# Reading a minibinder's interface with a DUF892 family protein

The surface covered here belongs to a DUF892 family protein from Propionibacteriaceae. It is mostly a helical stretch where alanines, leucines and an isoleucine lie among lysines and arginines, along with the following loop and a few residues nearer the N-terminus. A 79-residue minibinder meets it with its first and third helices.

Target sequence: MSEQERDAGLLGTYLQDHHAAASAGVDAFRRVAANHSRADVRARLEAMADQIAQDKESLEQIMELVDANRSVLKDTAARIAEKASRLKPNNRIVQRSPLSDYLELEALTGAVHMKSLLWKALLELGNPRLDALMLQQLLDRAHEQQRQLDELRAGSARVLAGD

Starting binder: SAFERRVEDLREELIPNIRYLIDYQKKHMPGDPAAQAAVRRLRSQLDYLLTREKVDPNIVADIGFFVASVLYRVANHQQ

Predicted structure:
């Protein structure tokens, strides 16, 4: 294996892992949007889920431009792990309660932050095949998504004061 | 209930993935001791998922994490 193949393999691995996380993230956004108790929050989360799906498509285009292959098995593994994590006894507070609404928004905020780090890493790498303006737009979009999620989470914070 | 539906959804997704992983590892990794051990464990997990009318959500979750780990190992083997 050449040094170039090994180096392209590390970027490819990084992108594959983020693509798997994005696949699980789209599913998570859709599920949280379907289950949130307030209709105005559900509508905003559905709109954001569409953006998250579009961001995943952008990642797929980036992967094609740098000759990184998607991994169906890694995508499946991430989806299965996300589903499994919601069944564990220590996470059974996610049995629907007012706290569920708050914790789920908190988790989505973290997921979008992780996505923002992907865009930052690609900007820092400076790959000549990738459009830096496009990457900056994706990063700005992730920051706006974080701001919106933070607003929604804060609006649900009253549940913490309840019994 | 929504929780019971989530348990059944994962159970239903796990079954075909376990079958795939058993077949792949037997065909493409026949001499690999780690793959042999994984196949034995996956067979036990498949039997549990297929024969129980009601499954323990904690056991299903643990199966899910193991299946995800084997999926990742097989993904890297394919590269």
């Amino acid at each position: 294996m050449s040094e170039q193949e090994r180096d392209a393999g590390l970027l490819g691995t990084y992108l594959q892992d983020h693509h798997a996380a994005a696949s699980a993230g789209v599913d998570a956004f859709r599920r949280v949007a379907a289950n949130h108790s307030r209709a105005d929050v559900r509508a905003r989360l559905e709109a954001m889920a569409d953006q998250i799906a579009q961001d995943k498509e952008s990642l797929e285009q980036i992967m094609e431009l740098v000759d990184a292959n998607r991994s169906v098995l890694k995508d499946t593994a991430a989806r299965i792990a996300e589903k499994a994590s919601r069944l564990k006894p220590n996470n059974r507070i996610v049995q629907r309660s007012p706290l569920s609404d708050y914790l789920e928004l908190e988790a989505l905020t973290g997921a979008v932050h992780m996505k923002s780090l992907l865009w930052k890493a690609l900007l820092e790498l400076g790959n000549p095949r990738l459009d830096a303006l496009m990457l900056q737009q994706l990063l700005d979009r992730a920051h706006e998504q974080q701001r919106q999620l933070d607003e929604l989470r804060a609006g649900s914070a009253r549940v913490l004061a309840g019994d | 209930s929504a929780f019971e539906r989530r348990v059944e959804d994962l159970r239903e997704e796990l079954i075909p993935n376990i079958r795939y992983l058993i077949d792949y590892q037997k065909k493409h990794m026949p001499g690999d001791p780690a793959a042999q051990a994984a196949v034995r464990r996956l067979r036990s997990q498949l039997d549990y998922l297929l024969t129980r009318e009601k499954v323990d959500p904690n056991i299903v979750a643990d199966i899910g994490f193991f299946v995800a780990s084997v999926l990742y190992r097989v993904a890297n083997h394919q590269q």

Structures and binding changes alike come from a model's predictions, and none is measured. Each variant is built on, and compared with, the best design so far, called the baseline. Replacements are always in the binder.

## p.Val7Tyr/p.Leu71Ile/p.Tyr72Trp

Problem: Make a call on these replacements: keep, cut, or indifferent?

Solution: Indifferent; predicted binding is flat, and the baseline stays. In helix 1, Tyr7 only grazes target Leu87, which valine packs against. In helix 3, Ile71 holds target Leu73 and Ala77 but loses Thr76, while the larger Trp72 keeps target Lys74 and trades Ala77 for Asp17 and Ala20. Gains and losses may cancel.

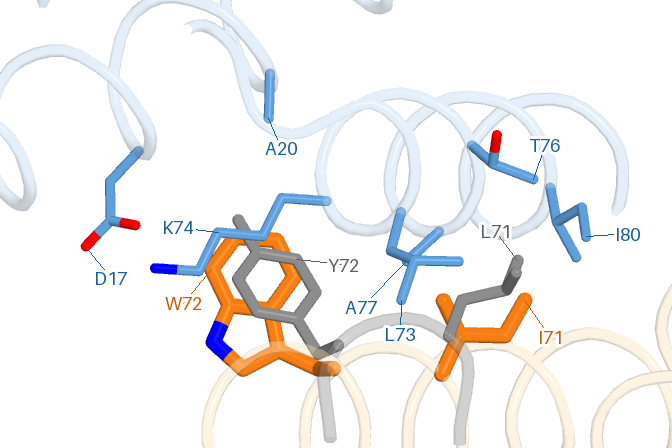
The replacements p.Tyr72Trp and p.Leu71Ile near target Asp17, Ala20, Leu73 and Lys74, with old side chains gray, new ones orange and target residues blue. Throughout, dashed lines are the polar contacts of just the one model drawn; the text follows the consensus of the predictions, so the two can differ.

## p.Val7Thr/p.Ala61Leu

Problem: If you try this pair, what predicted outcome would you anticipate?

Solution: Essentially no change, so neither is kept. The more polar Thr7 loosens contact with target Leu87, while Leu61 in helix 3 reaches that leucine, leaving target Ala84 and keeping Lys88. One contact may compensate for the other. Binder Asp62 also loses its salt bridge to target Lys88, without evident net cost.

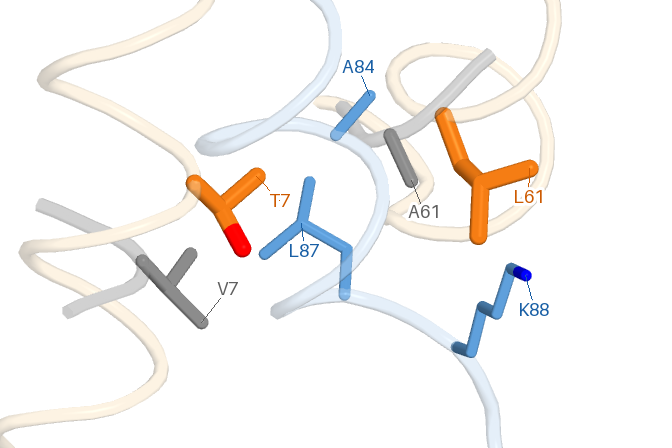
The sites of p.Ala61Leu and p.Val7Thr beside target Ala84, Leu87 and Lys88.

## p.Tyr20Lys

Problem: Is this variant predicted to improve on the baseline?

Solution: No, it is roughly equal, and tyrosine stays. Tyr20 in helix 1 rests against target Leu73, whereas lysine finds no lasting partner. That ring contact apparently contributes little.

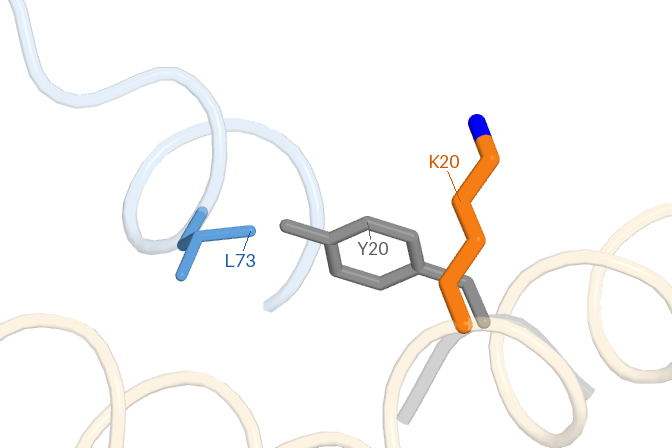
The replacement p.Tyr20Lys with target Leu73.

## p.Arg6Glu/p.Arg52His

Problem: What consequence does this pair have for modelled binding?

Solution: It becomes stronger, making this the new baseline. Arg6 in helix 1 puts a positive charge near target Arg86, and glutamate turns that repulsion into a salt bridge. Loop position 52 has no consistent target contact as either residue. The charge reversal is the likelier cause, though it is not tested alone.

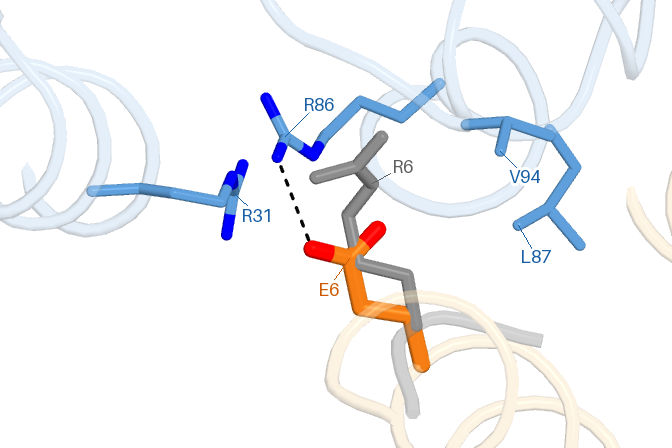
The replacement p.Arg6Glu near target Arg31, Arg86, Leu87 and Val94.

## p.Glu13Arg

Problem: What is your call here: keep, cut, or indifferent?

Solution: Keep; predicted binding improves, and Arg13 joins the baseline. Glu13 in helix 1 forms salt bridges with target Arg79 and Lys83 and touches Ile80. Arginine gives up the bridges and lays its long side chain against Ile80 and Lys83, despite the latter's like charge. The added packing may help, but the contacts do not readily explain the gain.

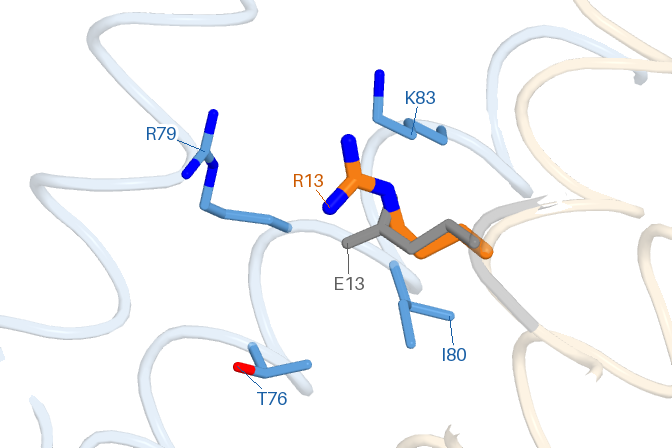
The replacement p.Glu13Arg among target Thr76, Arg79, Ile80 and Lys83.

## p.Phe3Leu/p.Asn17Ser

Problem: What would you expect the model to make of these helix 1 replacements?

Solution: Essentially no change in predicted binding, so the baseline holds. Phe3 lies against target Leu87 and Arg92, which the smaller leucine only brushes. Position 17 hardly meets target Thr76 and Ile80 as either asparagine or serine. Neither original side chain seems essential.

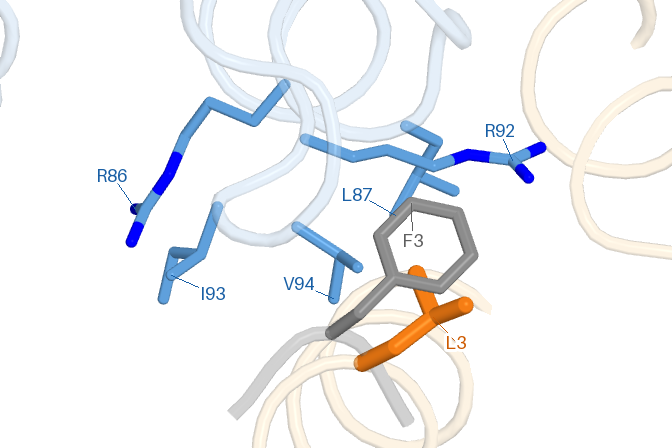
The replacement p.Phe3Leu near target Leu87, Arg92 and Val94.

## p.Phe3Val/p.Arg43Glu/p.Ala68Phe

Problem: Is this combination predicted to surpass the baseline?

Solution: Yes, it is an improvement, and all three replacements carry forward. In helix 3, Ala68 touches only target Ala77, while phenylalanine spreads over Ala77, Ala78 and Ala81. Alanines leave room for a ring to lie close to a helix, which plausibly explains the gain. However, Val3 also moves from target Leu87 and Arg92 to Val94, and position 43 in helix 2 reverses charge without settling against the target. No single replacement can claim the credit.

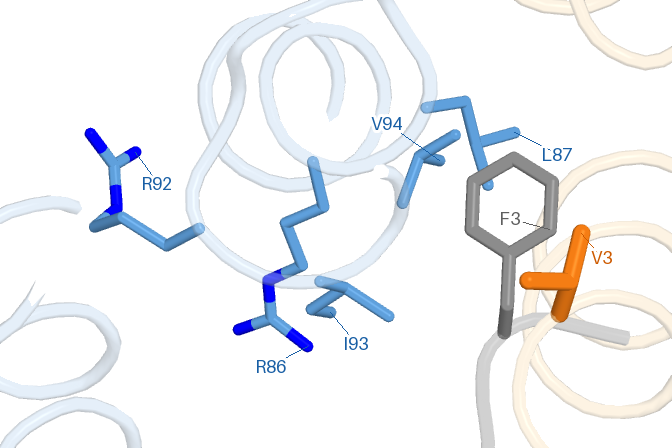
The replacement p.Phe3Val with target Leu87, Arg92, Ile93 and Val94.

## p.Val7Tyr/p.Asp62Val

Problem: How does this pair affect computed binding?

Solution: It becomes much weaker, and both are discarded. Tyr7 gives up valine's packing on target Leu87, merely skimming Leu87 and Ile93. In helix 3, Val62 loses the salt bridge to target Lys88 and gains no partner. Binder Ala61 and Phe65 also lose touch with target Ala84 and Ala81, respectively. Tyr7 is tolerated in an earlier combination, so suspicion leans toward Val62, although the baseline has since changed.

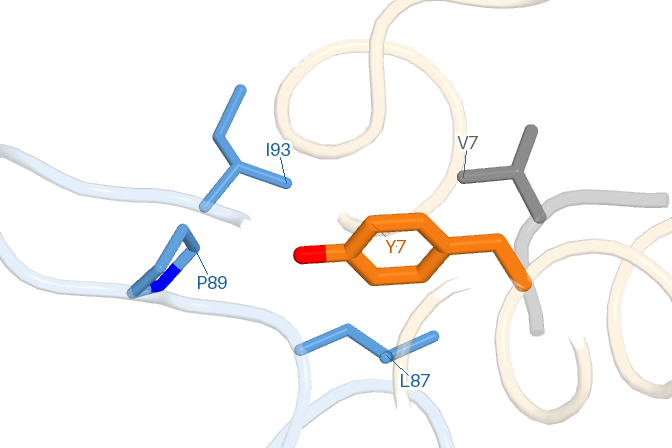
The replacement p.Val7Tyr beside target Leu87, Pro89 and Ile93.

## p.Val7Trp/p.Leu10Ala

Problem: Would you keep these, cut them, or be indifferent?

Solution: Cut; predicted binding worsens sharply, and the model cannot place the binder reliably. In the baseline, Val7 meets target Leu87, and Leu10, a helical turn away, meets target Lys83 and Ala84. Tryptophan may crowd the first site while alanine leaves a gap at the second, but the uncertain structure cannot confirm either idea.

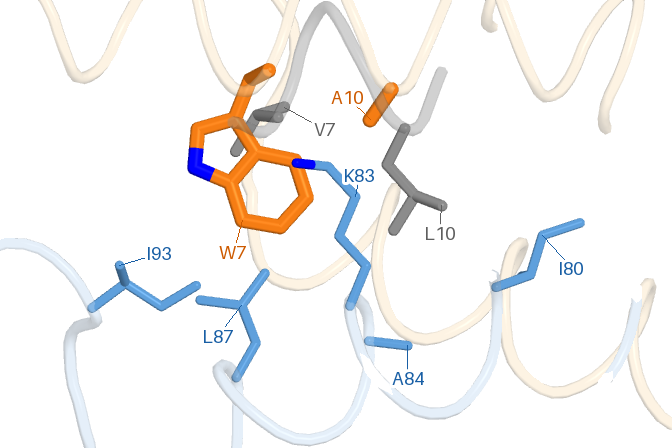
The sites of p.Leu10Ala and p.Val7Trp with target Lys83, Ala84 and Leu87.

## p.Asn17His/p.Asn58Arg/p.Asp62Ile

Problem: If you try these together, what prediction would you anticipate?

Solution: A steep decline, so the baseline stands. His17 packs more closely on target Thr76 and Ile80, and Arg58 in helix 3 retains asparagine's contact with target Pro89. Ile62 loses the bridge to target Lys88, and binder Phe65 also parts from that lysine. Swapping an acid for a branched hydrophobic residue while adding a positive charge nearby may suit this basic patch poorly.

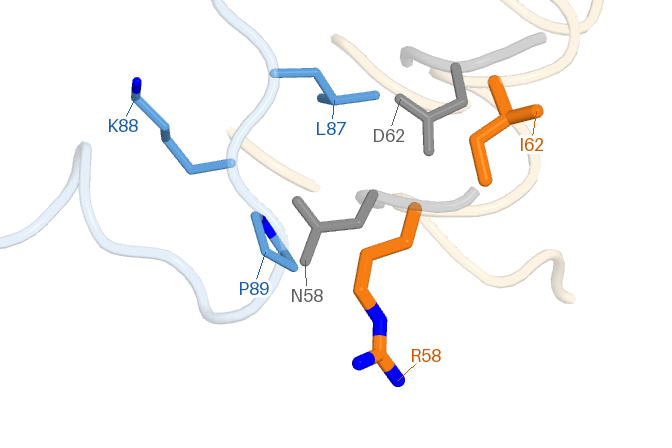
The replacements p.Asn58Arg and p.Asp62Ile by target Leu87, Lys88 and Pro89.

## p.Glu6Asp/p.Asp62Glu

Problem: Does the model predict an improvement from this exchange of acids?

Solution: No, the result is roughly equal, and neither is adopted. The shorter Asp6 loses the bridge to target Arg86 and the packing on Ile93, only grazing Arg86 and Leu87. Glu62 fails to maintain the bridge to target Lys88. Both remain negative, which suggests that suitable charge near these basic residues matters more than an exact pairing.

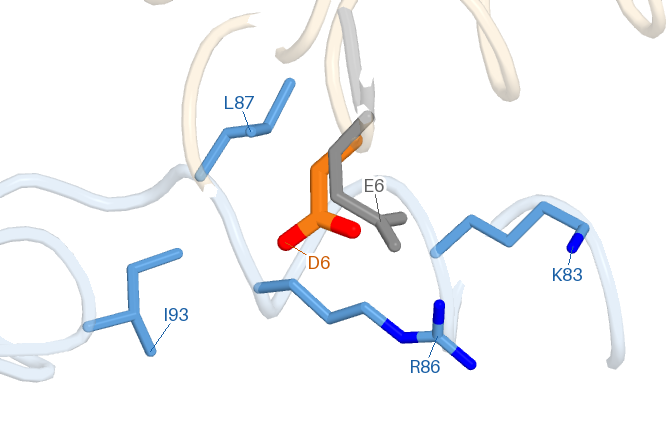
The replacement p.Glu6Asp near target Lys83, Arg86, Leu87 and Ile93.

## p.Leu10Met/p.Leu71Phe/p.Gln78Met

Problem: What do these replacements do to predicted binding?

Solution: It becomes weaker, and the baseline is retained. Yet each new side chain touches more: Met10 adds target Ile80 and Leu87, Phe71 adds target Leu73 and Ile80, and Met78, late in helix 3, settles onto target Leu73. Meanwhile, binder Leu14 loses target Ile80, binder Val74 loses target Leu73, and binder Glu6 loses target Ile93. The newcomers may displace neighbours that already fit well.

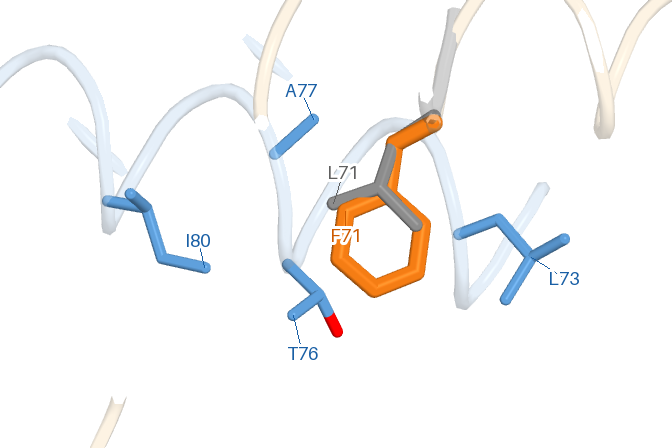
The replacement p.Leu71Phe with target Leu73, Thr76, Ala77 and Ile80.

## p.Leu71Pro

Problem: How do you call this one: keep, cut, or indifferent?

Solution: Cut; predicted binding falls greatly, and no trustworthy arrangement of the complex emerges. Leu71 packs against target Thr76 and Ala77 from within helix 3. Proline has less reach and lacks the backbone hydrogen that a helix needs for bonding, so it probably disturbs both the contact and the helix.

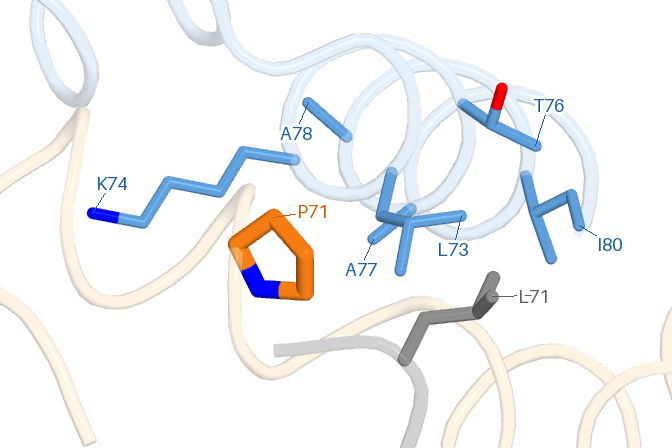
The p.Leu71Pro variant overlaid on the baseline's pose, near target Leu73, Thr76 and Ala77.

## p.Phe65Trp/p.Val74Tyr

Problem: What modelled outcome would you anticipate from this helix 3 pair?

Solution: A decline, so both are dropped. Trp65 keeps phenylalanine's contacts with target Ala81, Ala84 and Ser85 but loses Lys88. Tyr74 scarcely reaches target Leu73, where valine packs. Binder Ala61 and Phe68 also lose target Ala84 and Ala78, respectively, hinting that the extra bulk unseats the helix.

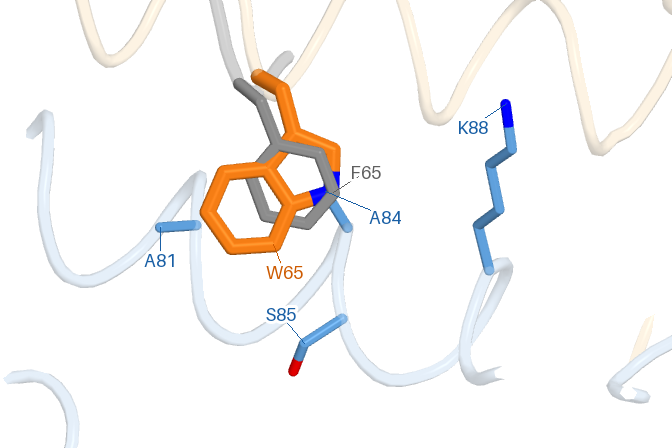
The replacement p.Phe65Trp beside target Ala81, Ala84, Ser85 and Lys88.

## p.Phe68Leu/p.Val74Ile/p.Ala75Gln

Problem: Is this variant predicted to do better than the baseline?

Solution: No, it is a large step backward and is discarded, with the binder's placement left uncertain. In the baseline, Phe68 covers target Ala77, Ala78 and Ala81, Val74 meets target Leu73, and Ala75 fits against target Leu73 and Lys74. Leucine removes the flat ring, while isoleucine and glutamine add bulk. The starting design binds in the model without that ring, so crowding, perhaps by Gln75, is a reasonable but untested suspect.

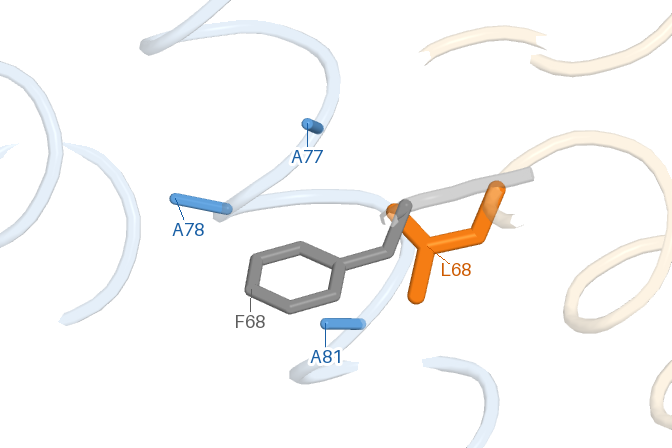
The replacement p.Phe68Leu with target Ala77, Ala78 and Ala81.

## p.Leu71Trp

Problem: What consequence does this replacement have for computed binding?

Solution: It becomes far weaker, with no dependable bound structure, and leucine stays. Tryptophan suits a helix better than proline, but is probably too large for the space by target Thr76 and Ala77. With isoleucine tolerated in one combination and phenylalanine part of a poorer one, the site appears to prefer a medium aliphatic side chain.

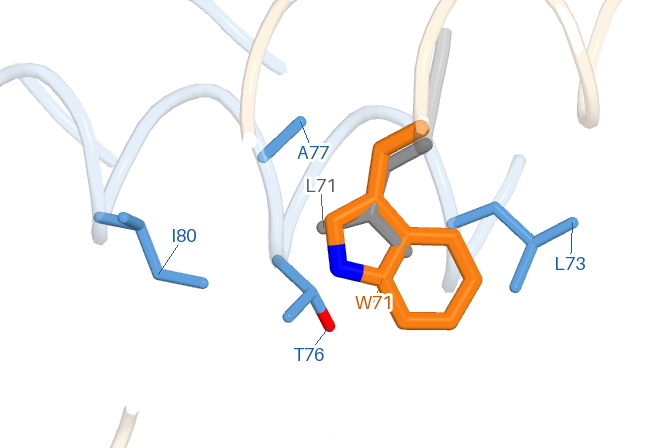
The replacement p.Leu71Trp near target Leu73, Thr76, Ala77 and Ile80.

## What this target asks of a binder

The best design carries p.Phe3Val/p.Arg6Glu/p.Glu13Arg/p.Arg43Glu/p.Arg52His/p.Ala68Phe. It is predicted to bind far better than the starting design, with a confidently modelled interface.

Final binder: SAVEREVEDLRERLIPNIRYLIDYQKKHMPGDPAAQAAVRRLESQLDYLLTHEKVDPNIVADIGFFVFSVLYRVANHQQ

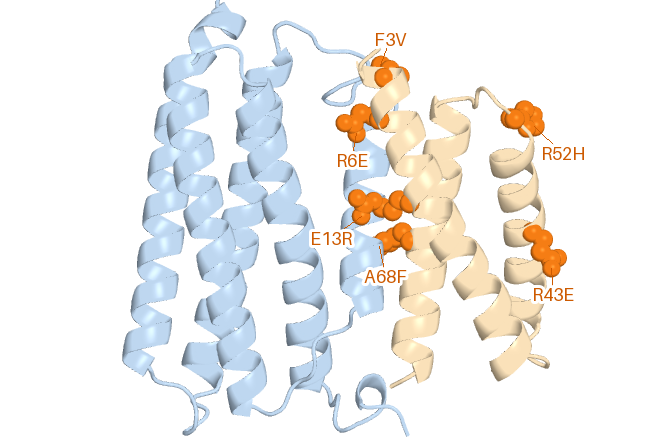
The whole final complex, with the target pale blue, the binder pale orange and side chains that differ from the start as orange spheres.

The predictions favor close packing along the target from Leu73 to Lys88. Binder helix 3 supplies phenylalanines at 65 and 68 over the alanine-rich surface, leucine at 71, and compact Val74 and Ala75 by target Leu73. Helix 1 adds Val7, Leu10 and Leu14 against target Leu87, Ala84 and Ile80, respectively. Binder positions 3 and 20 appear more forgiving.

They also favor acids at binder positions 6 and 62, near target Arg86 and Lys88, although exact salt bridges seem optional. Charge matching is no universal guide, since arginine outperforms glutamate at position 13 despite its basic neighbours.

The clearest things to avoid are proline and tryptophan at binder position 71. Evidence from combined replacements also argues against branched hydrophobic residues at 62, shrinking Leu10 while enlarging Val7, and extra bulk at 65, 74 or 75.